Researcher: The target is a response regulator receiver domain-containing protein from Chitinophagaceae, possibly just one domain of it.

Its sequence is: MKRVLIIDDELDLCLLLKVHLTRKNYDVSLAHTLKEGIAKATQLSPDVLLLDNNLPDGMGWKIVDQLLAVNPAMKITLMSAFKSAHEAEVNDSVIKVLEKPVKLADIDSFL

The starting design, a 71-residue minibinder, is: MTEREYREIVYPLLDLLAEGYGFTRRQVEMMADEALDWARREGPTPMELRIRVADLGLEELARIEAREAAQ

The predicted pose of the binder on its target:
């Protein structure tokens, strides 16, 4: 069973995604700050990370390298708002960017 | 929390789930009634109530899948 960690402070979105991914047989964990998210990524070693770029304690893109150092095989998707994306310049198979608002049809291609 | 405050938590999440999974208005109202009855009994925090609503959505999806599989 693949493990997913969602790092996002929007509670209803987190729960919608948890419902969706649980039905697809993923083991889903949630974190609502960057600090909590880093701790859980280290503890759980998830296969997939859905990382919101705007969190109460900082910007998600700034910790992508730190997260990859913990688990280089982890697939990271950065979730970013329409009008502005401050993602890293790296556009390879390791990180992808999903524009918010998130639709369930869009999320399946980033797992 | 008041009854109005419970509704302001329950309905936005149910509407989001309904948009994602195609729940009918009747299914939404049935899940809302159950969540609100539970909230009146248990006095949950806002997060606990959201979790309960999400669990109700999962239960409804499981019932739909079981009914379709029995066909």
């Amino acid at each position: 069973m693949k493990r997913v960690l969602i790092i996002d402070d929007e509670l209803d979105l987190c729960l919608l995604l948890k419902v969706h991914l649980t039905r697809k047989n993923y083991d889903v964990s949630l974190a609502h700050t960057l600090k909590e998210g880093i701790a859980k990524a280290t503890q759980l070693s998830p296969d997939v990370l859905l990382l919101d770029n705007n969190l109460p304690d900082g910007m998600g893109w700034k910790i992508v390298d730190q997260l990859l150092a913990v688990n280089p095989a982890m697939k990271i998707t950065l979730m970013s708002a329409f009008k502005s994306a401050h993602e890293a310049e790296v556009n390879d198979s390791v990180i992808k960017v999903l524009e918010k608002p998130v639709k369930l049809a869009d999320i399946d291609s980033f797992l | 929390m008041t009854e109005r405050e419970y509704r302001e938590i329950v309905y936005p999440l149910l509407d989001l789930l309904a948009e994602g999974y195609g729940f009918t208005r009747r299914q939404v109202e049935m899940m809302a009634d159950e969540a609100l009855d539970w909230a009146r009994r248990e006095g949950p925090t806002p997060m606990e109530l959201r979790i309960r609503v999400a669990d109700l959505g999962l239960e409804e999806l499981a019932r739909i899948e079981a009914r379709e599989a029995a066909q």

How does it sit on the target?

Modeller: The predictions cannot place it reliably. All structures and outcomes here are computed, with no measurement behind them. Each step makes a substitution in the incumbent, the best design so far, and is judged against it.

Researcher: Is R50->M, in the binder's third helix, favourable or unfavourable for binding?

Modeller: Unfavourable, by prediction. Methionine keeps a long, flexible side chain but gives up arginine's positive charge. Neither version settles convincingly on the target, so no particular contact can be blamed.

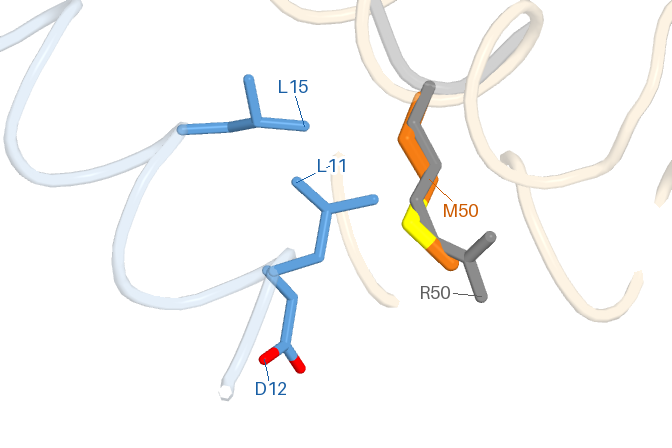
R50->M beside target L11, D12 and L15, with the old side chain gray, the new one orange and target residues blue. In every panel, a dashed line is a polar contact in that particular model; only those that persist from model to model count as bonds in the text.

Researcher: Would M47->Q, about a turn earlier on that helix, help or hurt the interaction?

Modeller: It is predicted to hurt. A hydrophobic side chain becomes a polar amide of similar length. The placement is uncertain before and after, which leaves the cause open.

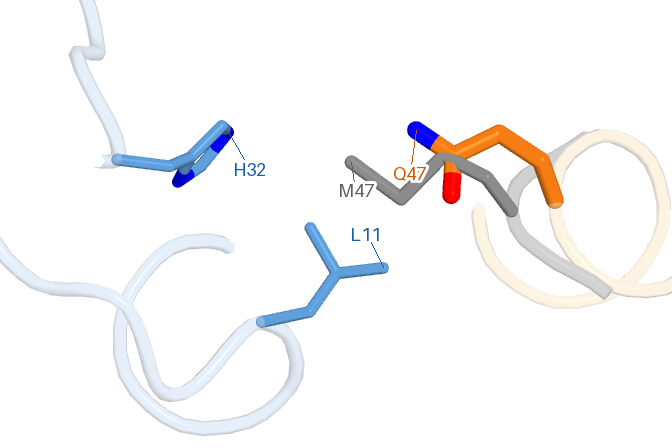
M47->Q with target L11 and H32.

Researcher: How does R50->Q fare against the incumbent?

Modeller: It fares worse in the predictions. Glutamine can form hydrogen bonds, but it is neutral and shorter than arginine. Again there is no dependable complex from which to read a reason.

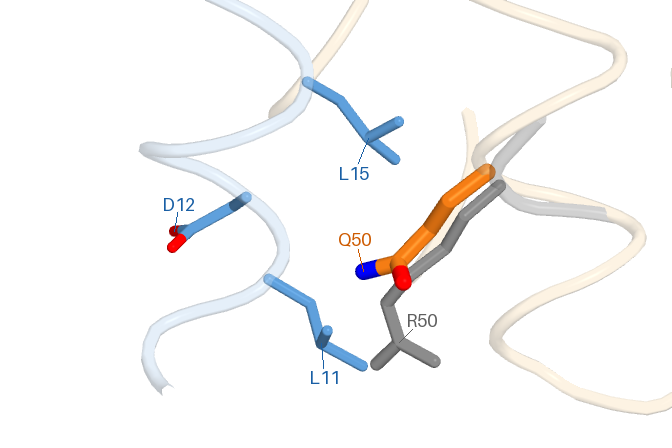
R50->Q with target L11, D12 and L15.

Researcher: Would you expect L16->M, in the binder's first helix, to help it engage the target?

Modeller: No, I would expect it to hinder engagement. Both residues are hydrophobic, though methionine is unbranched and more flexible. With neither design reliably docked, contacts offer no explanation.

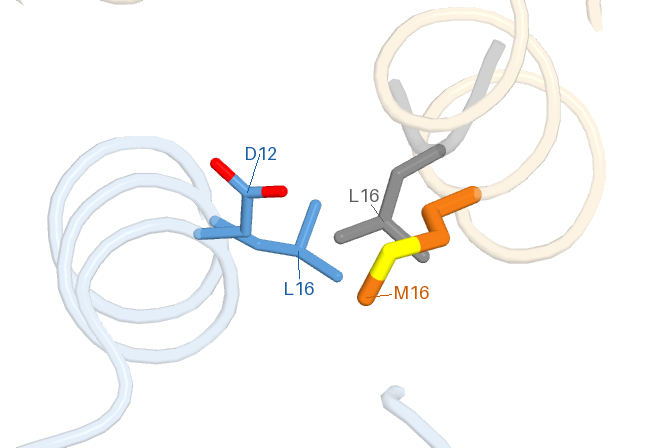
Binder L16->M with the target's D12 and L16.

Researcher: Is R50->N favourable or unfavourable?

Modeller: It is computed to be unfavourable. Asparagine removes the charge and has even less reach than glutamine. The binding arrangement stays unresolved, and the starting design remains the incumbent.

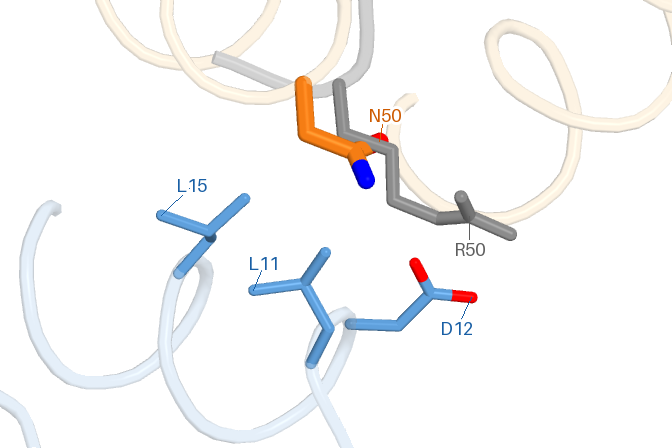
R50->N with target L11, D12 and L15.

Researcher: Would E65->D, toward the end of the third helix, help or hurt?

Modeller: It is predicted to help greatly. The binder now takes a well-defined position, with its D65 forming a salt bridge to target R23. Aspartate keeps glutamate's negative charge on a side chain one methylene shorter, so the gain plausibly comes from where the charge is held, or how little it moves. This variant becomes the incumbent.

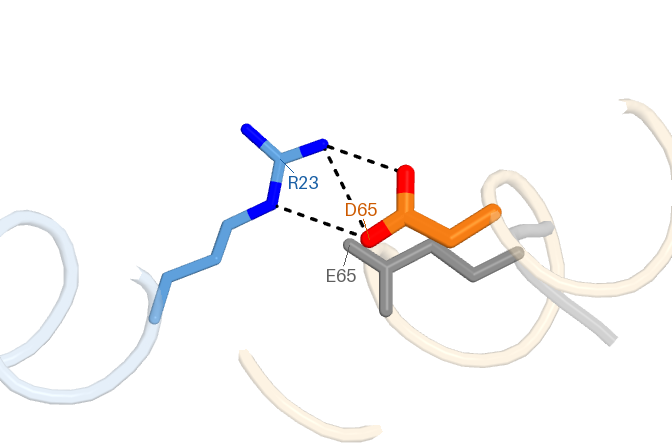
E65->D with target R23.

Researcher: With D65 carried forward, how does R50->L fare?

Modeller: Far worse, as modelled. Binder R50 lies against target L11 and L15 and makes a salt bridge with target D12. Leucine keeps the hydrophobic contacts but loses the bridge, and binder M47 also parts from target L15. Arginine seems to suit this spot because its hydrocarbon stem can meet the leucines while its tip pairs with the acid. That would also fit the results for the uncharged methionine, glutamine and asparagine.

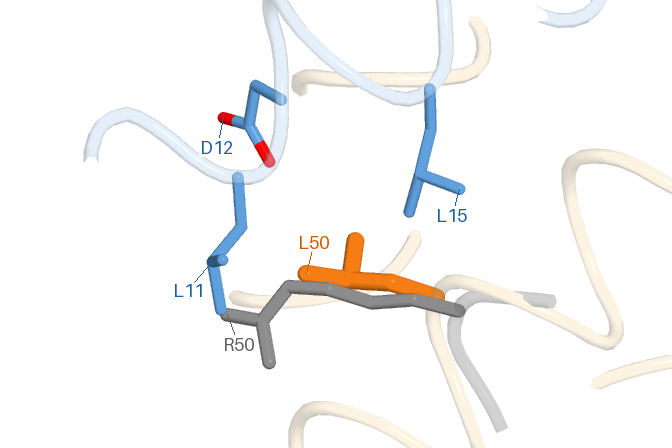
R50->L with target L11, D12 and L15.

Researcher: Would you expect L13->M, in the binder's first helix, to help engagement?

Modeller: No, it is expected to hinder it severely. Binder L13 rests against target D12 and L15, whereas the methionine variant can no longer be placed with confidence. Leucine's compact, branched shape may provide a fit that hydrophobicity alone does not.

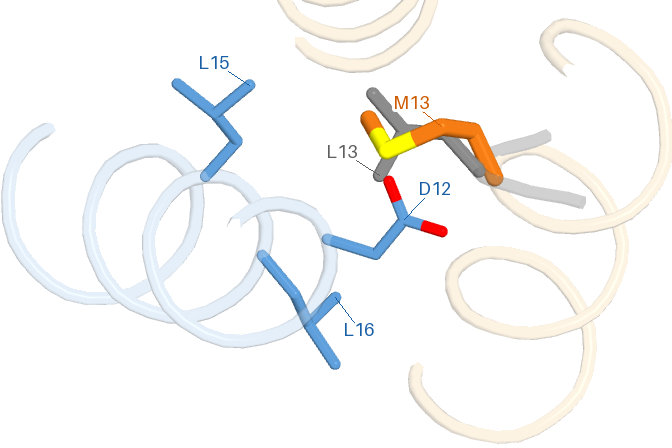
Binder L13->M with target D12, L15 and L16.

Researcher: Is G20->A, further along that helix, favourable or unfavourable?

Modeller: Favourable, by prediction, and it is carried forward. Binder G20 only grazes target L104, while alanine lightly brushes both target L16 and L104. Its neighbour, binder Y21, loses its packing against target L104. So little added contact hardly explains the gain. Alanine favours a helix much more than glycine does, so it may also steady this stretch of the binder.

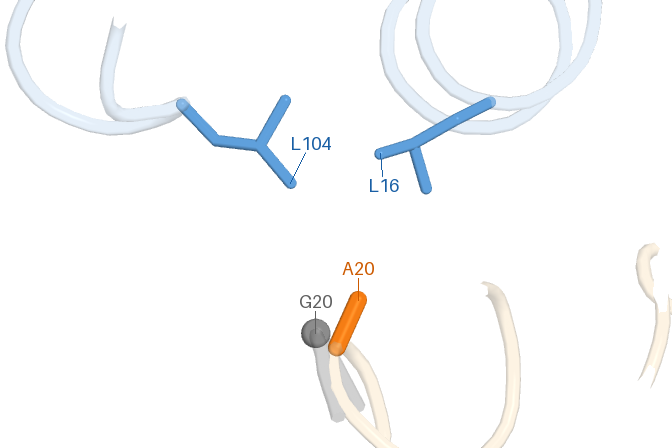
G20->A with target L16 and L104.

Researcher: Would D65->I help or hurt?

Modeller: It is predicted to hurt badly. Isoleucine cannot replace the salt bridge from binder D65 to target R23, and the complex loses its clear arrangement. Since glutamate also does poorly here, I infer that the position needs both a negative charge and aspartate's shorter reach.

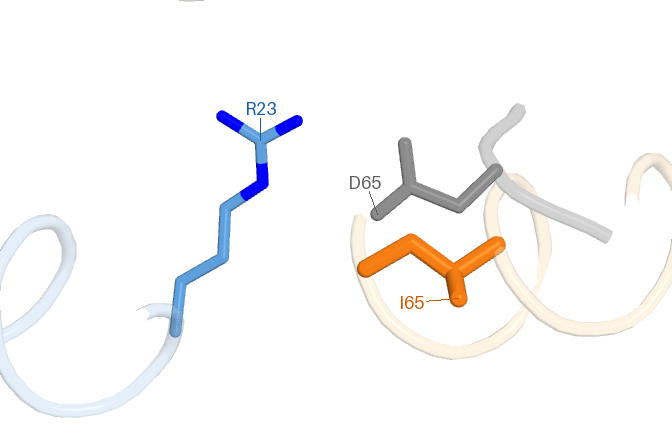
D65->I with target R23.

Researcher: How does L58->S, midway along the third helix, compare with the incumbent?

Modeller: It fares worse in the predictions. Binder L58 nestles against V19, T22 and R23 on a target helix. The small, polar serine only skims V19 and T22 and no longer reaches R23, which probably leaves that patch poorly covered.

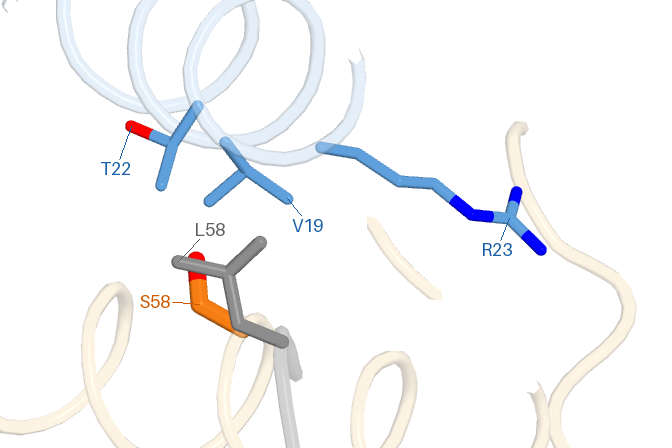
L58->S with target V19, T22 and R23.

Researcher: Would you expect L61->Y, a turn further on, to help the binder engage?

Modeller: No, the prediction is a large setback. Binder L61 leans on target R23, the same arginine that pairs with binder D65. With tyrosine there is no trustworthy placement. The bulky ring might disturb the fit around that arginine, but there are no reliable new contacts to confirm it.

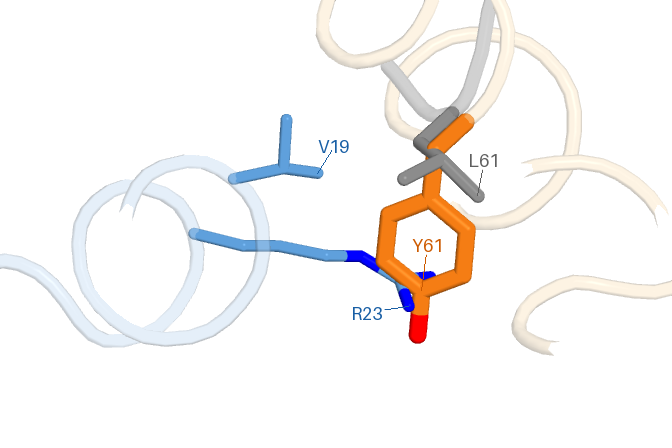
L61->Y laid onto the earlier design's pose, with target V19 and R23.

Researcher: Is L58->F favourable or unfavourable?

Modeller: Strongly unfavourable, as computed. Phenylalanine meets target V19, T22 and R23 just as leucine does, but the first helix's contacts change. Binder L16 leaves the target's L16, and binder Y21 trades target V19 for L104. The larger ring may shift how the binder sits. Together with serine, this suggests that position 58 prefers a medium-sized hydrophobic residue.

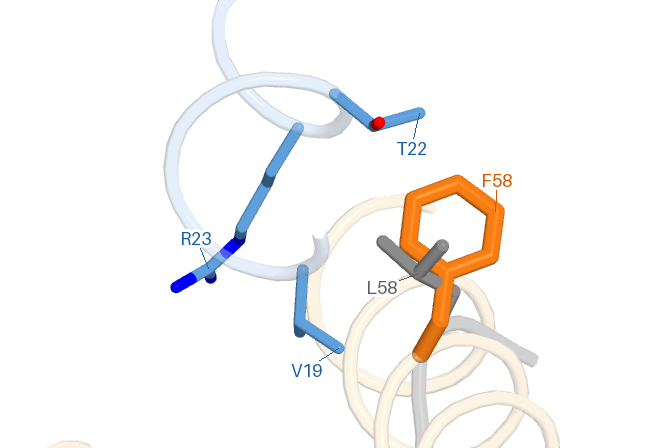
L58->F with target V19, T22 and R23.

Researcher: Would L61->F help or hurt the interaction?

Modeller: It is modelled to hurt a great deal. The ring keeps contact with target R23 and adds target V19. Meanwhile binder Y21 moves its packing from target V19 to H20, and binder M47 loses target L15. Tyrosine and phenylalanine both do badly here, so ring bulk is a likelier cause than tyrosine's hydroxyl.

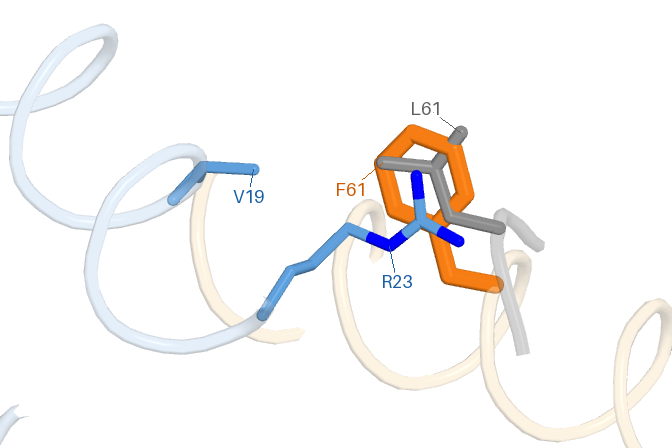
L61->F with target V19 and R23.

Researcher: How does A54->T, also in the third helix, fare?

Modeller: Worse, by prediction. Binder A54 sits against target L15. Threonine reaches target V19 as well, but binder M47 comes away from target L11. A polar, beta-branched residue may fit this hydrophobic spot awkwardly, and it suits a helix less well than alanine. Touching more of the target locally need not improve the whole interface.

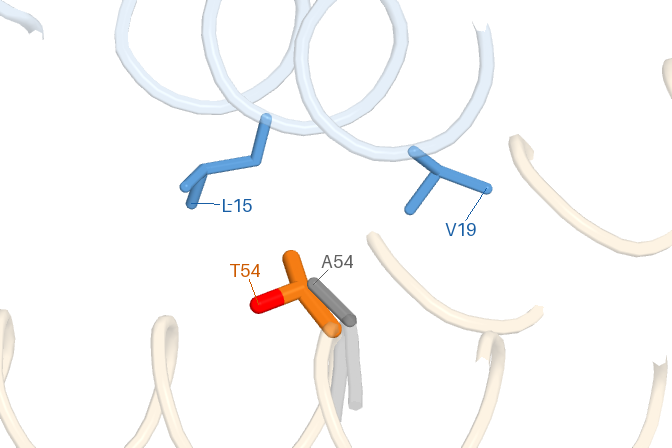
A54->T with target L15 and V19.

Researcher: Would you expect I51->V, on the same helix, to help engagement?

Modeller: No, predicted engagement is about unchanged, and the incumbent keeps I51. Either side chain makes only glancing contact with target L15, so removing one carbon probably takes little from the interface.

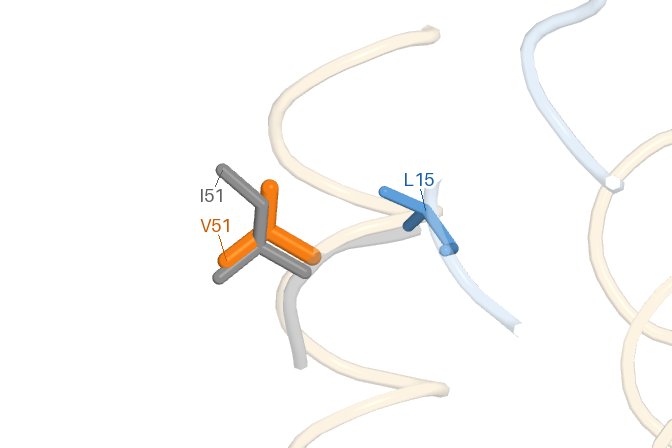
I51->V with target L15.

Researcher: Is Y21->F, in the first helix, favourable or unfavourable?

Modeller: It is predicted to be favourable, and the variant becomes the incumbent. Binder Y21 touches target V19 and hydrogen-bonds to target H20. Removing the hydroxyl gives up that bond, but phenylalanine settles against target L16, V19, H20 and L104. The plain ring seems to fit this largely hydrophobic patch well enough to outweigh both the lost bond and binder M47's lost contact with target L15.

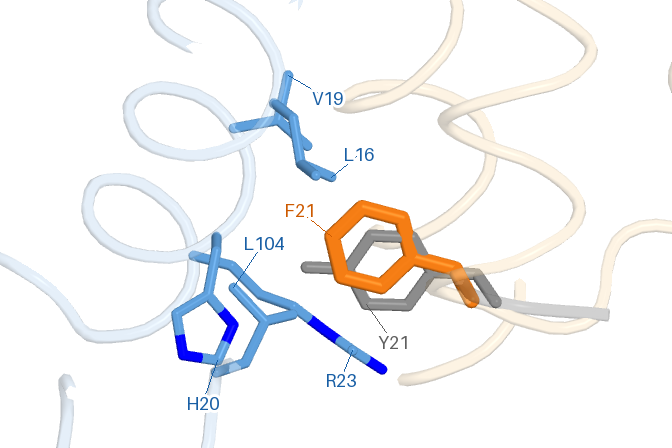
Y21->F with target L16, V19, H20, R23 and L104.

Researcher: Would R50->H help or hurt?

Modeller: It is expected to hurt. Histidine still lies against target L11 and L15, but the salt bridge to target D12 disappears. It is shorter than arginine and mostly uncharged near neutral pH, so, like the other replacements here, it probably makes a poor partner for that acid.

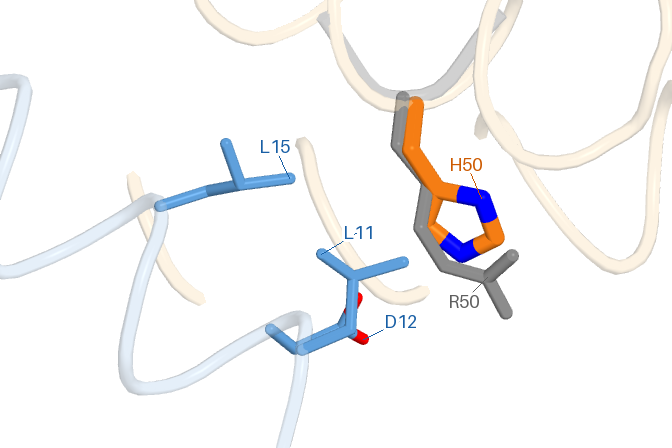
R50->H with target L11, D12 and L15.

Researcher: Which design ranks best overall?

Modeller: The one carrying G20->A/Y21->F/E65->D. It ranks far above the start, and its interface is predicted with confidence.

Its sequence is: MTEREYREIVYPLLDLLAEAFGFTRRQVEMMADEALDWARREGPTPMELRIRVADLGLEELARIDAREAAQ

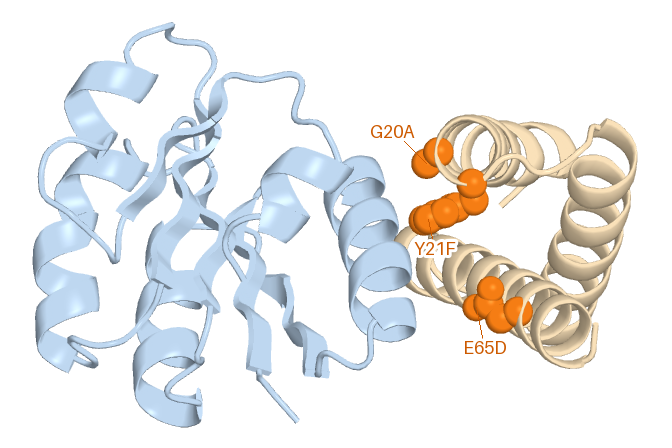
The whole final complex, with the target pale blue, the binder pale orange and the side chains of G20->A/Y21->F/E65->D as orange spheres.

Researcher: What does this target want from a binder?

Modeller: The predictions favour two helices covering a mostly hydrophobic strip, with a salt bridge at each end: binder R50 to target D12, and binder D65 to target R23. Among the residues compared, arginine serves best at 50 and aspartate at 65, where even glutamate falls far short.

On the first helix, binder L13, L16 and L17 together cover target D12, L15, L16 and V19, with leucine preferred to methionine at binder positions 13 and 16. Alanine is favoured over glycine at 20, and phenylalanine over tyrosine at 21, facing target L16, V19, H20 and L104.

On the third helix, the predictions favour hydrophobic M47 against target L11, small A54 against target L15, and leucines at 58 and 61 beside target R23. Binder position 51 is peripheral and accepts isoleucine or valine. They argue against removing either bridging charge, putting aromatic rings at 58 or 61, and introducing polar residues such as glutamine at 47, threonine at 54 or serine at 58.